Target, a DUF2680 domain-containing protein from Bacillales: MKAPVKKFFLTSILMMSFTPIGYANNVIQQHANGEEGQLVYHVKYDYDAICKVLGITQDVYDQYWKEGLSIVDMAKREGIDQREIINYFVTFHYQEMQKWRKKGAMNEHHYFDLVYDLKDEITDFIERNPNKE

Starting binder, a nanobody: QVQLQESGGGLVQAGGSLRLSCAASGSISSIRSTGWYRQAPGKEREFVAAITRGDGTNYRDSVKGRFTISRDNAKNTVYLQMNSLKPEDTAVYYCAALARRPGSLILYWGQGTQVTVSS

In silico complex, binder last:
Amino acid sequence: MKAPVKKFFLTSILMMSFTPIGYANNVIQQHANGEEGQLVYHVKYDYDAICKVLGITQDVYDQYWKEGLSIVDMAKREGIDQREIINYFVTFHYQEMQKWRKKGAMNEHHYFDLVYDLKDEITDFIERNPNKE
Amino acid sequence: QVQLQESGGGLVQAGGSLRLSCAASGSISSIRSTGWYRQAPGKEREFVAAITRGDGTNYRDSVKGRFTISRDNAKNTVYLQMNSLKPEDTAVYYCAALARRPGSLILYWGQGTQVTVSS
């Protein structure tokens, strides 16, 4: 009998600190009484690639995360230029947005709206750690 | 998680006016822009107007000067004032809200309200 899923059917709400935030991804909440929202864009971050840019293993990443370090803090500790971190995330989002545009989900208005806030979204993501305290 | 309810549609003579309302509920803090689309029978749904959280507005060329979009933040409601209506404006008008979640962009639709402009 396969072990039950204590797994990480976590919607993006990480109330307790030890659940990796990256596990709560891509779930769209749906209401029983209305139409579902139409997905225009969704990104799933690649933590193997993030660790590679930081020059660390996943185990080291998990330890830093537990200690309350943001991705920016990890870069600083590892001597990685913050511009390389930002460039990686900008490039990753650009590549992902092209996939959504090619399949017709994202029109030009949606693309511009997303790009307008992209810097803020990346900044919020790389500077945040809910374990800090 | 965003619900949109349109109202204010109806029958009006050419040259007349109507004001559409779109009331939003649910996760309204996630809404980045709200707008109006319309669809006449046998035609594709087309953009009409939109307003952003910063009050930037955009209009389809054929409605500029006749339609005005506005927002009442206290009521979580977006309005479309439609003046100088023409029979070509006859359509079902849909409210649409573009909502941002971490890593996602989602478009929500209302159920639509009929606007009929008689000649």

The site has two parts. Binder CDR3 pairs its backbone with the target's Q38 to H42 strand and the adjoining V43, while binder R32 and R100 form salt bridges with an acidic helical face bearing target D113, D117 and E121. Numbering is sequential along each chain and follows no antibody scheme. All structures and binding changes are computed predictions, not measurements.

## Variant 1

Should the binder adopt L to V at position 98, R to K at 100 and L to F at 107, the target is predicted to be held far more weakly. In the starting design, the first baseline, these CDR3 positions respectively pack against target H110 and D113, form a salt bridge with E121, and pair with the Q38 backbone. The variant cannot be placed reliably, so its contacts offer no explanation.

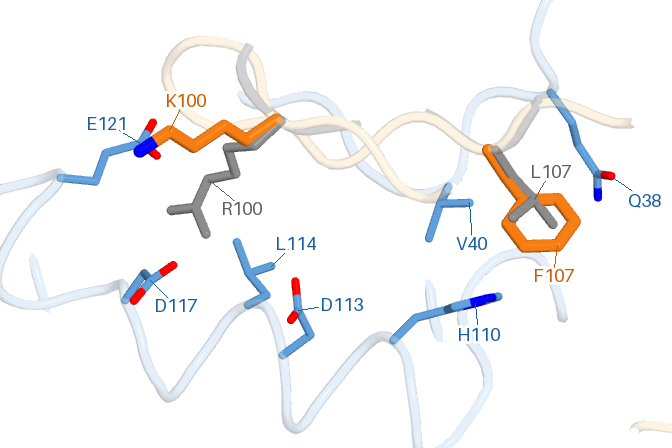
L to F at 107 and R to K at 100, overlaid on the earlier pose, with old side chains gray, new ones orange and target residues, including Q38 and E121, blue. Here and below, any dashes link polar atoms that lie close in one sampled model; the description keeps to bonds found in a majority of the models.

## Variant 2

L to V at position 105 likely leaves binding on par with the baseline. The smaller CDR3 residue keeps the backbone hydrogen bonds to target V40 and Y41, and trades packing against H110 for Y41 and L114. The exchange appears even, and binder L105 stays.

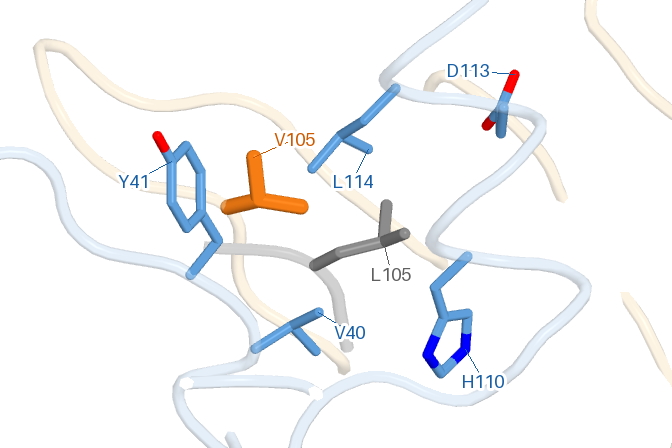
L to V at 105, with target V40, Y41, H110 and L114.

## Variant 3

For R to H at position 32, S to G at 104 and Y to F at 108, the predicted effect on binding is unfavorable. In CDR1, H32 lies against the target helix but lacks arginine's salt bridges to D113 and D117. Binder G104 loses the hydrogen bond to target H42, while F108 adds contact with target E36. The polar losses may outweigh the new packing.

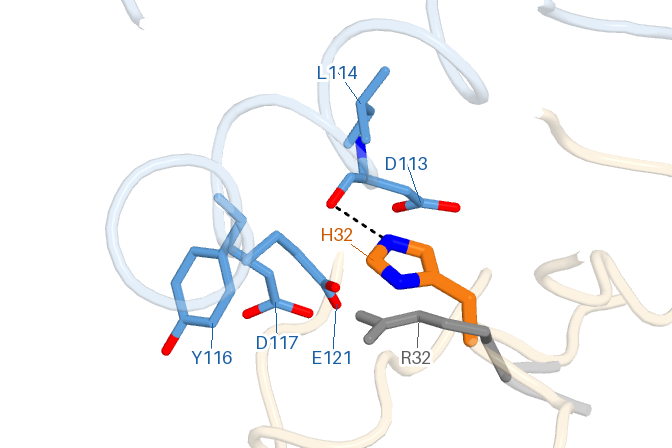
R to H at 32, beside target D113, L114 and D117.

## Variant 4

Against the baseline, the variant with S to N at position 33, R to F at 100 and G to Y at 103 loses on predicted affinity. Binder N33 gains a hydrogen bond to target D113, and Y103 reaches target V43, Y45 and F125. Binder F100, however, forfeits the salt bridge to target E121, a plausible cost that is not tested separately.

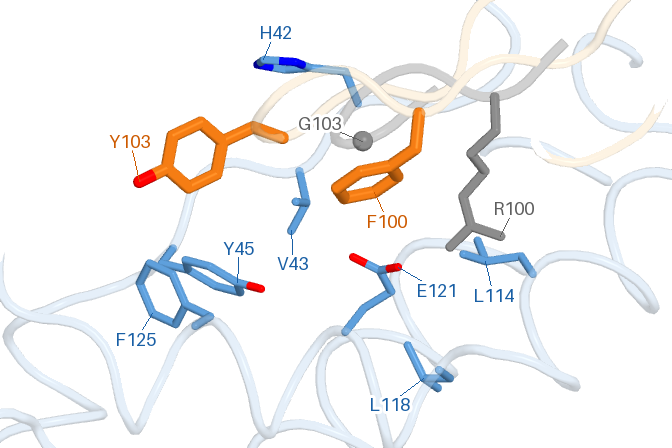
G to Y at 103 and R to F at 100, with target V43, Y45, E121 and F125.

## Variant 5

With S to H at position 104, the modelled interaction loses strength. Serine hydrogen bonds to target H42, whereas histidine packs against F8, T11, L39 and H42 in a shifted pose. A small hydroxyl group seems to suit this stretch of CDR3 better than a ring.

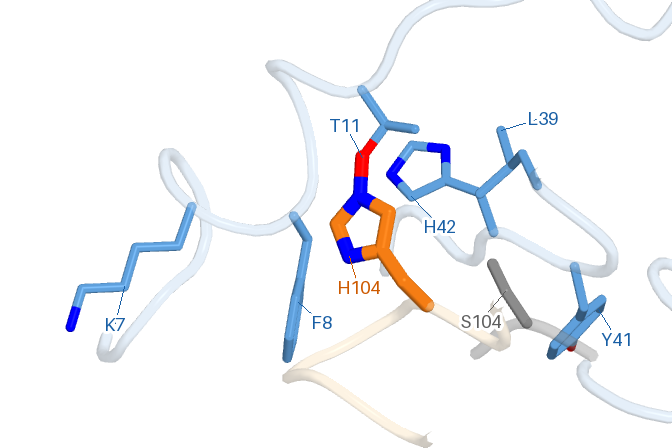
S to H at 104, among target F8, T11, L39 and H42.

## Variant 6

Should P to G at position 102, G to L at 103 and I to Y at 106 be adopted, the target is expected to be held more tightly. Binder L103 keeps the backbone pairing with target V43 and adds side-chain packing against V43 and Y45, which glycine cannot supply. Binder Y106 extends its contact from target G37 to Q38 and L39, while G102 makes no lasting contact.

The pose shifts, bringing binder S33 onto target D113 and moving an R32 salt bridge from target D117 to E121. Added packing may explain the gain. All three mutations enter the baseline.

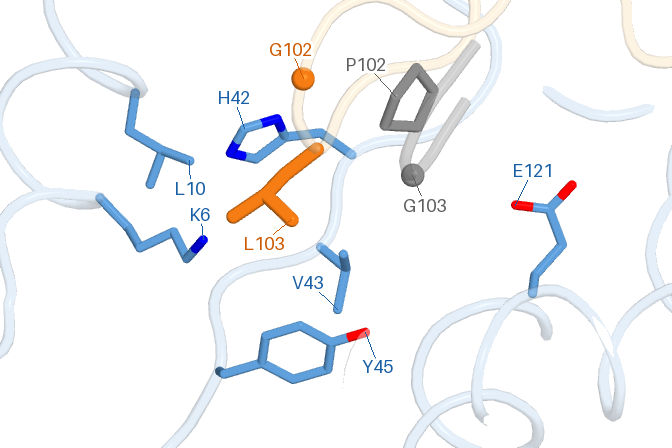
G to L at 103 and P to G at 102, near target V43, Y45 and E121.

## Variant 7

G to D at position 54 likely makes a poorer binder than the new baseline. This CDR2 glycine hydrogen bonds through its backbone to target D117. Aspartate engages Y116 instead, and binder T52 and N58 lose their packing as the pose moves. A negative charge may be unwelcome beside the acidic helix.

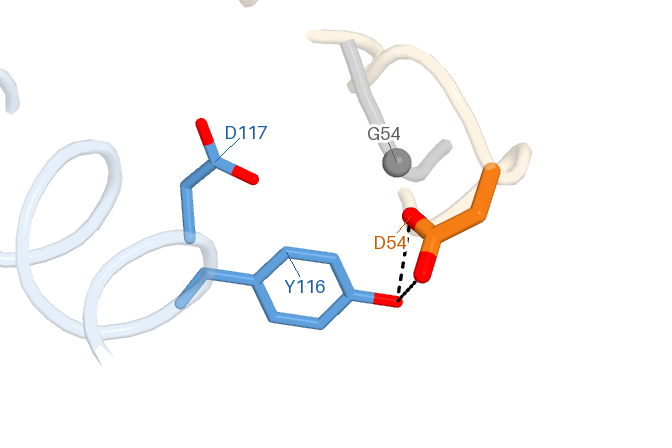
G to D at 54, beside target Y116 and D117.

## Variant 8

The computed verdict on Y to K at position 106 is unfavorable. Lysine retains contact with target Q38 and L39 but not G37. The binder shifts, and although its R32 gains salt bridges, its S33 and T52 leave target D113. A flexible, charged side chain probably covers this strand less well.

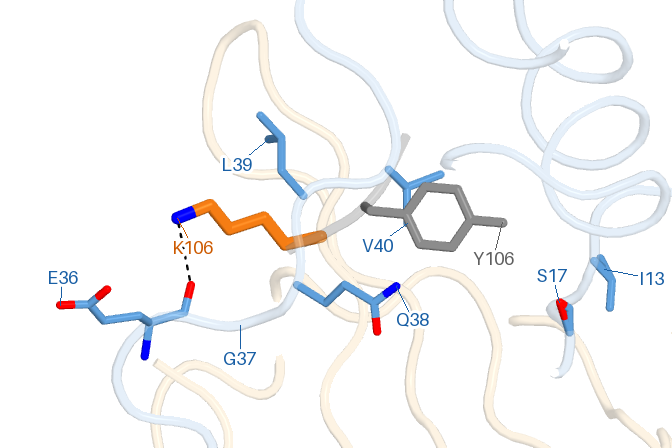
Y to K at 106, along target G37, Q38 and L39.

## Variant 9

The variant with G to W at position 56 trails the baseline in predicted affinity. Glycine only grazes target Y116, and tryptophan finds no stable partner. Binder S33 and T52 lose packing with target D113, as does N58 with target F112, suggesting that the bulky residue disturbs the seating of CDR2.

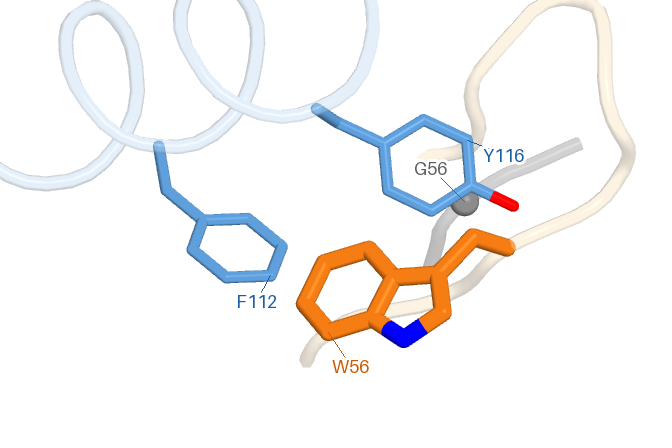
G to W at 56, with target F112 and Y116.

## Variant 10

With R to I at position 32, the modelled interaction gains strength. Isoleucine gives up the salt bridge to target E121 and packs against D117, while binder R53 and R100 both gain salt bridges to that aspartate. A compact nonpolar residue here may let other arginines reach the acidic face. The mutation is carried forward.

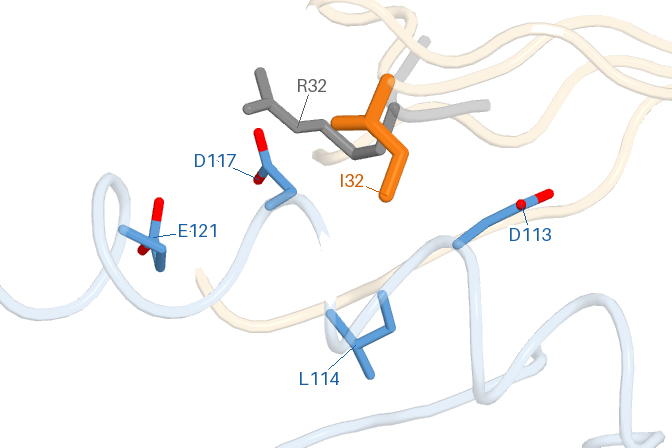
R to I at 32, facing target L114, D117 and E121.

## Variant 11

If the binder takes A to R at position 50, D to Y at 55 and Y to Q at 108, its predicted hold weakens. Binder R50 gains a salt bridge to target D113, but Y55 has no steady contact. Binder Q108 replaces aromatic packing against target E36 and G37 with a hydrogen bond to the G37 backbone. Binder Y37 also loses its hydrogen bond to target N107. No single mutation can be blamed.

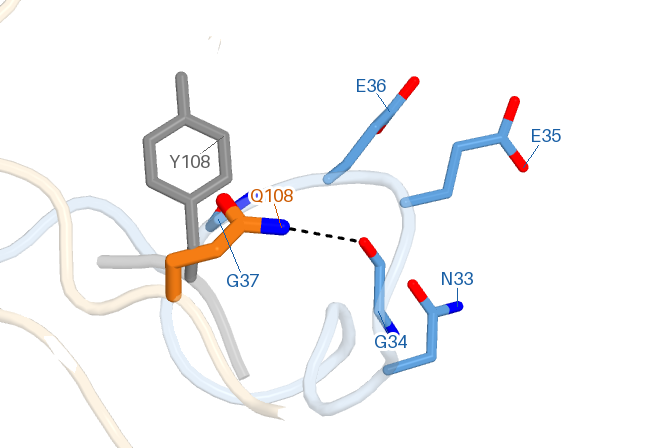
Y to Q at 108, beside target E35, E36 and G37.

## Variant 12

L to H at position 107 likely yields a far poorer binder. Backbone pairing with target Q38 survives, but side-chain packing moves from Q38 to V40. In the altered pose, binder I32 and R53 lose their interactions with target D117. A polar ring at the strand may thus unsettle the helical part of the interface too.

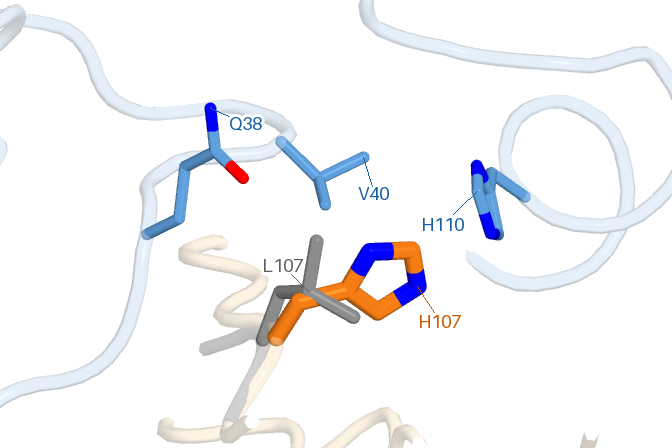
L to H at 107, with the old binder overlaid on the new pose near target Q38, V40 and H110.

## Variant 13

L to V at position 105 is evaluated again, now on the current baseline, and the prediction is favorable. Both residues pair with the backbone of target V40 and Y41 and pack against Y41 and L114, so the contacts do not explain the gain. Since the same mutation is neutral in variant 2, its value apparently depends on the surrounding design. V105 joins the baseline.

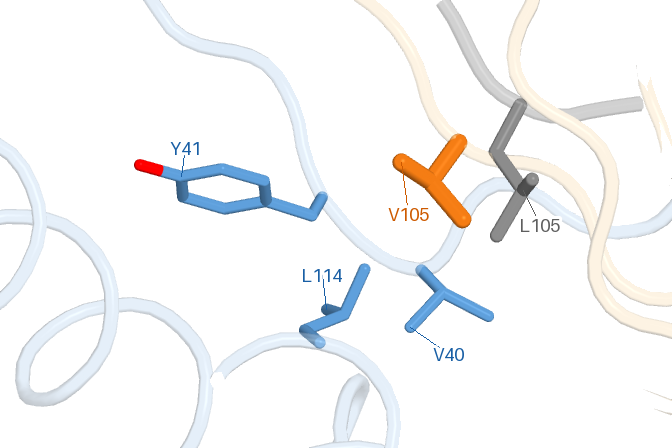
L to V at 105, against target V40, Y41 and L114.

## Variant 14

Against the baseline, L to I at position 103 loses on computed affinity. Isoleucine still pairs with target V43 and packs against H42 and V43, but lacks leucine's contact with Y45 and its backbone hydrogen bond to H42. Branching closer to the backbone probably fits less well, despite the identical size.

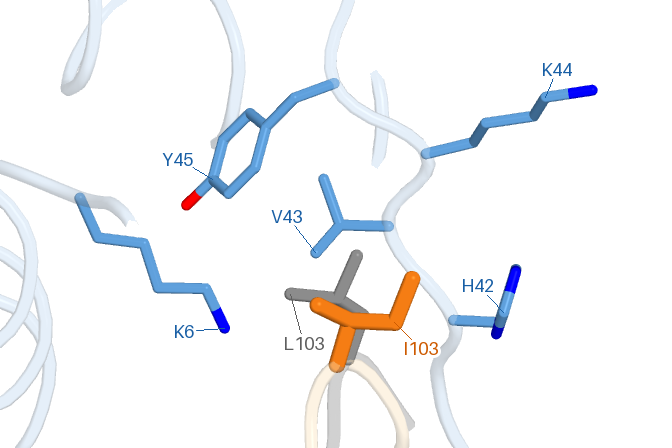
L to I at 103, with target H42, V43 and Y45.

## Variant 15

With Y to I at position 106, the predicted interaction keeps about the same strength. Restoring the starting residue drops packing against target Q38 but preserves it at G37 and L39. An aromatic ring therefore seems unnecessary in this background, although the baseline retains Y106.

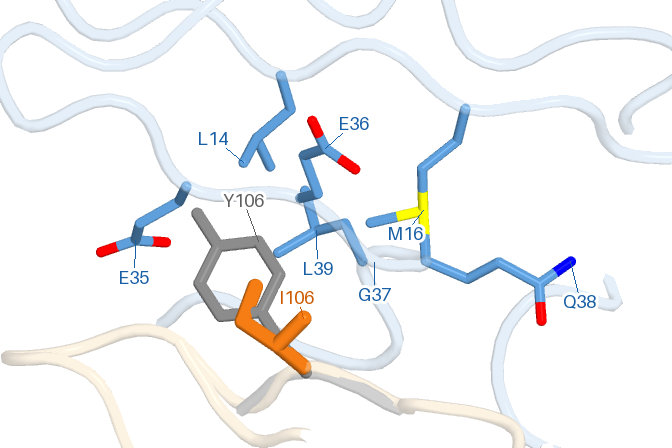
Y to I at 106, with the old binder overlaid on the new pose along target G37, Q38 and L39.

## Variant 16

Should L to D at position 98 be adopted, the target is expected to be held far more weakly. Leucine rests against target V40 and H110. Aspartate instead hydrogen bonds to Y23 and H110 in a changed pose, and binder S33 loses target D113. Placing a charge in a nonpolar contact near an acidic surface is probably costly.

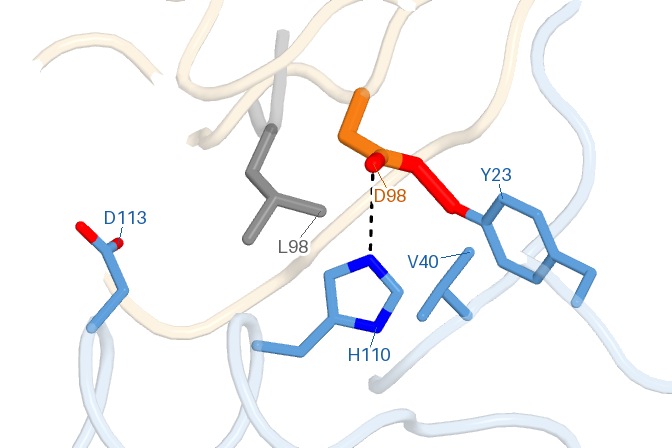
L to D at 98, among target Y23, V40, H110 and D113.

## Variant 17

R to H at position 101 likely gives a binder comparable to the baseline. Arginine merely brushes target E36 and histidine has no persistent partner, consistent with a CDR3 position that contributes little. The mutation is not kept.

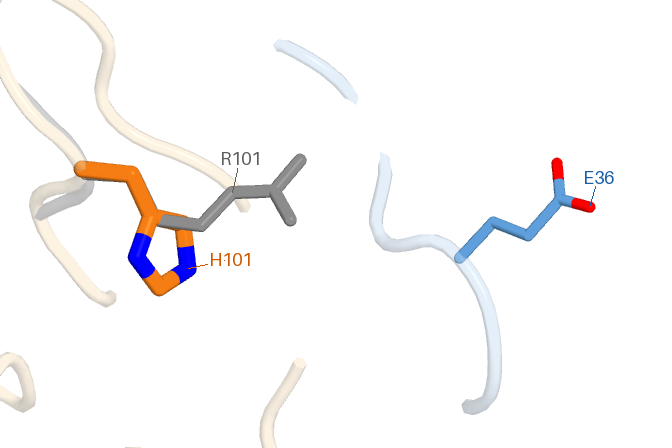
R to H at 101, near target E36.

## Final design

The best design overall is variant 13: QVQLQESGGGLVQAGGSLRLSCAASGSISSIISTGWYRQAPGKEREFVAAITRGDGTNYRDSVKGRFTISRDNAKNTVYLQMNSLKPEDTAVYYCAALARRGLSVYLYWGQGTQVTVSS

It carries R to I at position 32, P to G at 102, G to L at 103, L to V at 105 and I to Y at 106. It is predicted to bind far better than the starting design, with a confidently modelled interface.

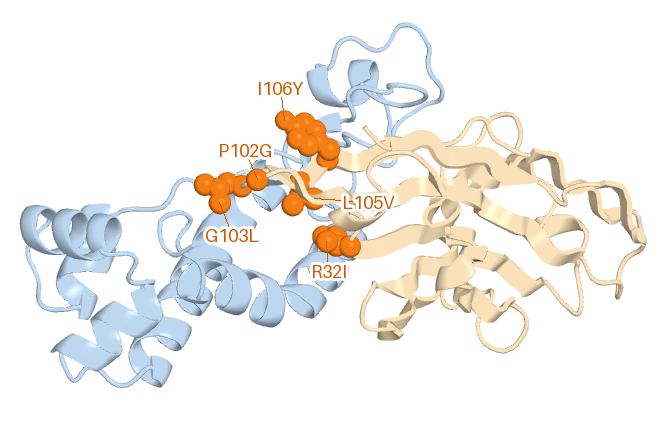
The final complex, with the target pale blue, the binder pale orange and side chains that differ from the start as orange spheres.

## What the predictions favor

Along the target strand, the predictions favor backbone pairing through binder positions 103, 105 and 107, supported by nonpolar side chains of the appropriate shape. Leucine is preferred at 98, 103 and 107, and valine at 105 in the final context. Serine at 104 supplies a hydrogen bond to target H42, while 106 accepts tyrosine or isoleucine.

At the acidic helix, the favored arrangement has binder I32 packing against target L114 and D117, binder S33 hydrogen bonding to target D113, and binder R53 and R100 together pairing with target D117 and E121. The clearest substitutions to avoid are aspartate at 98 and histidine at 107. Predicted binding also suffers with isoleucine at 103, histidine at 104, lysine at 106, or an acid at 54 or bulky ring at 56 in place of the CDR2 glycines.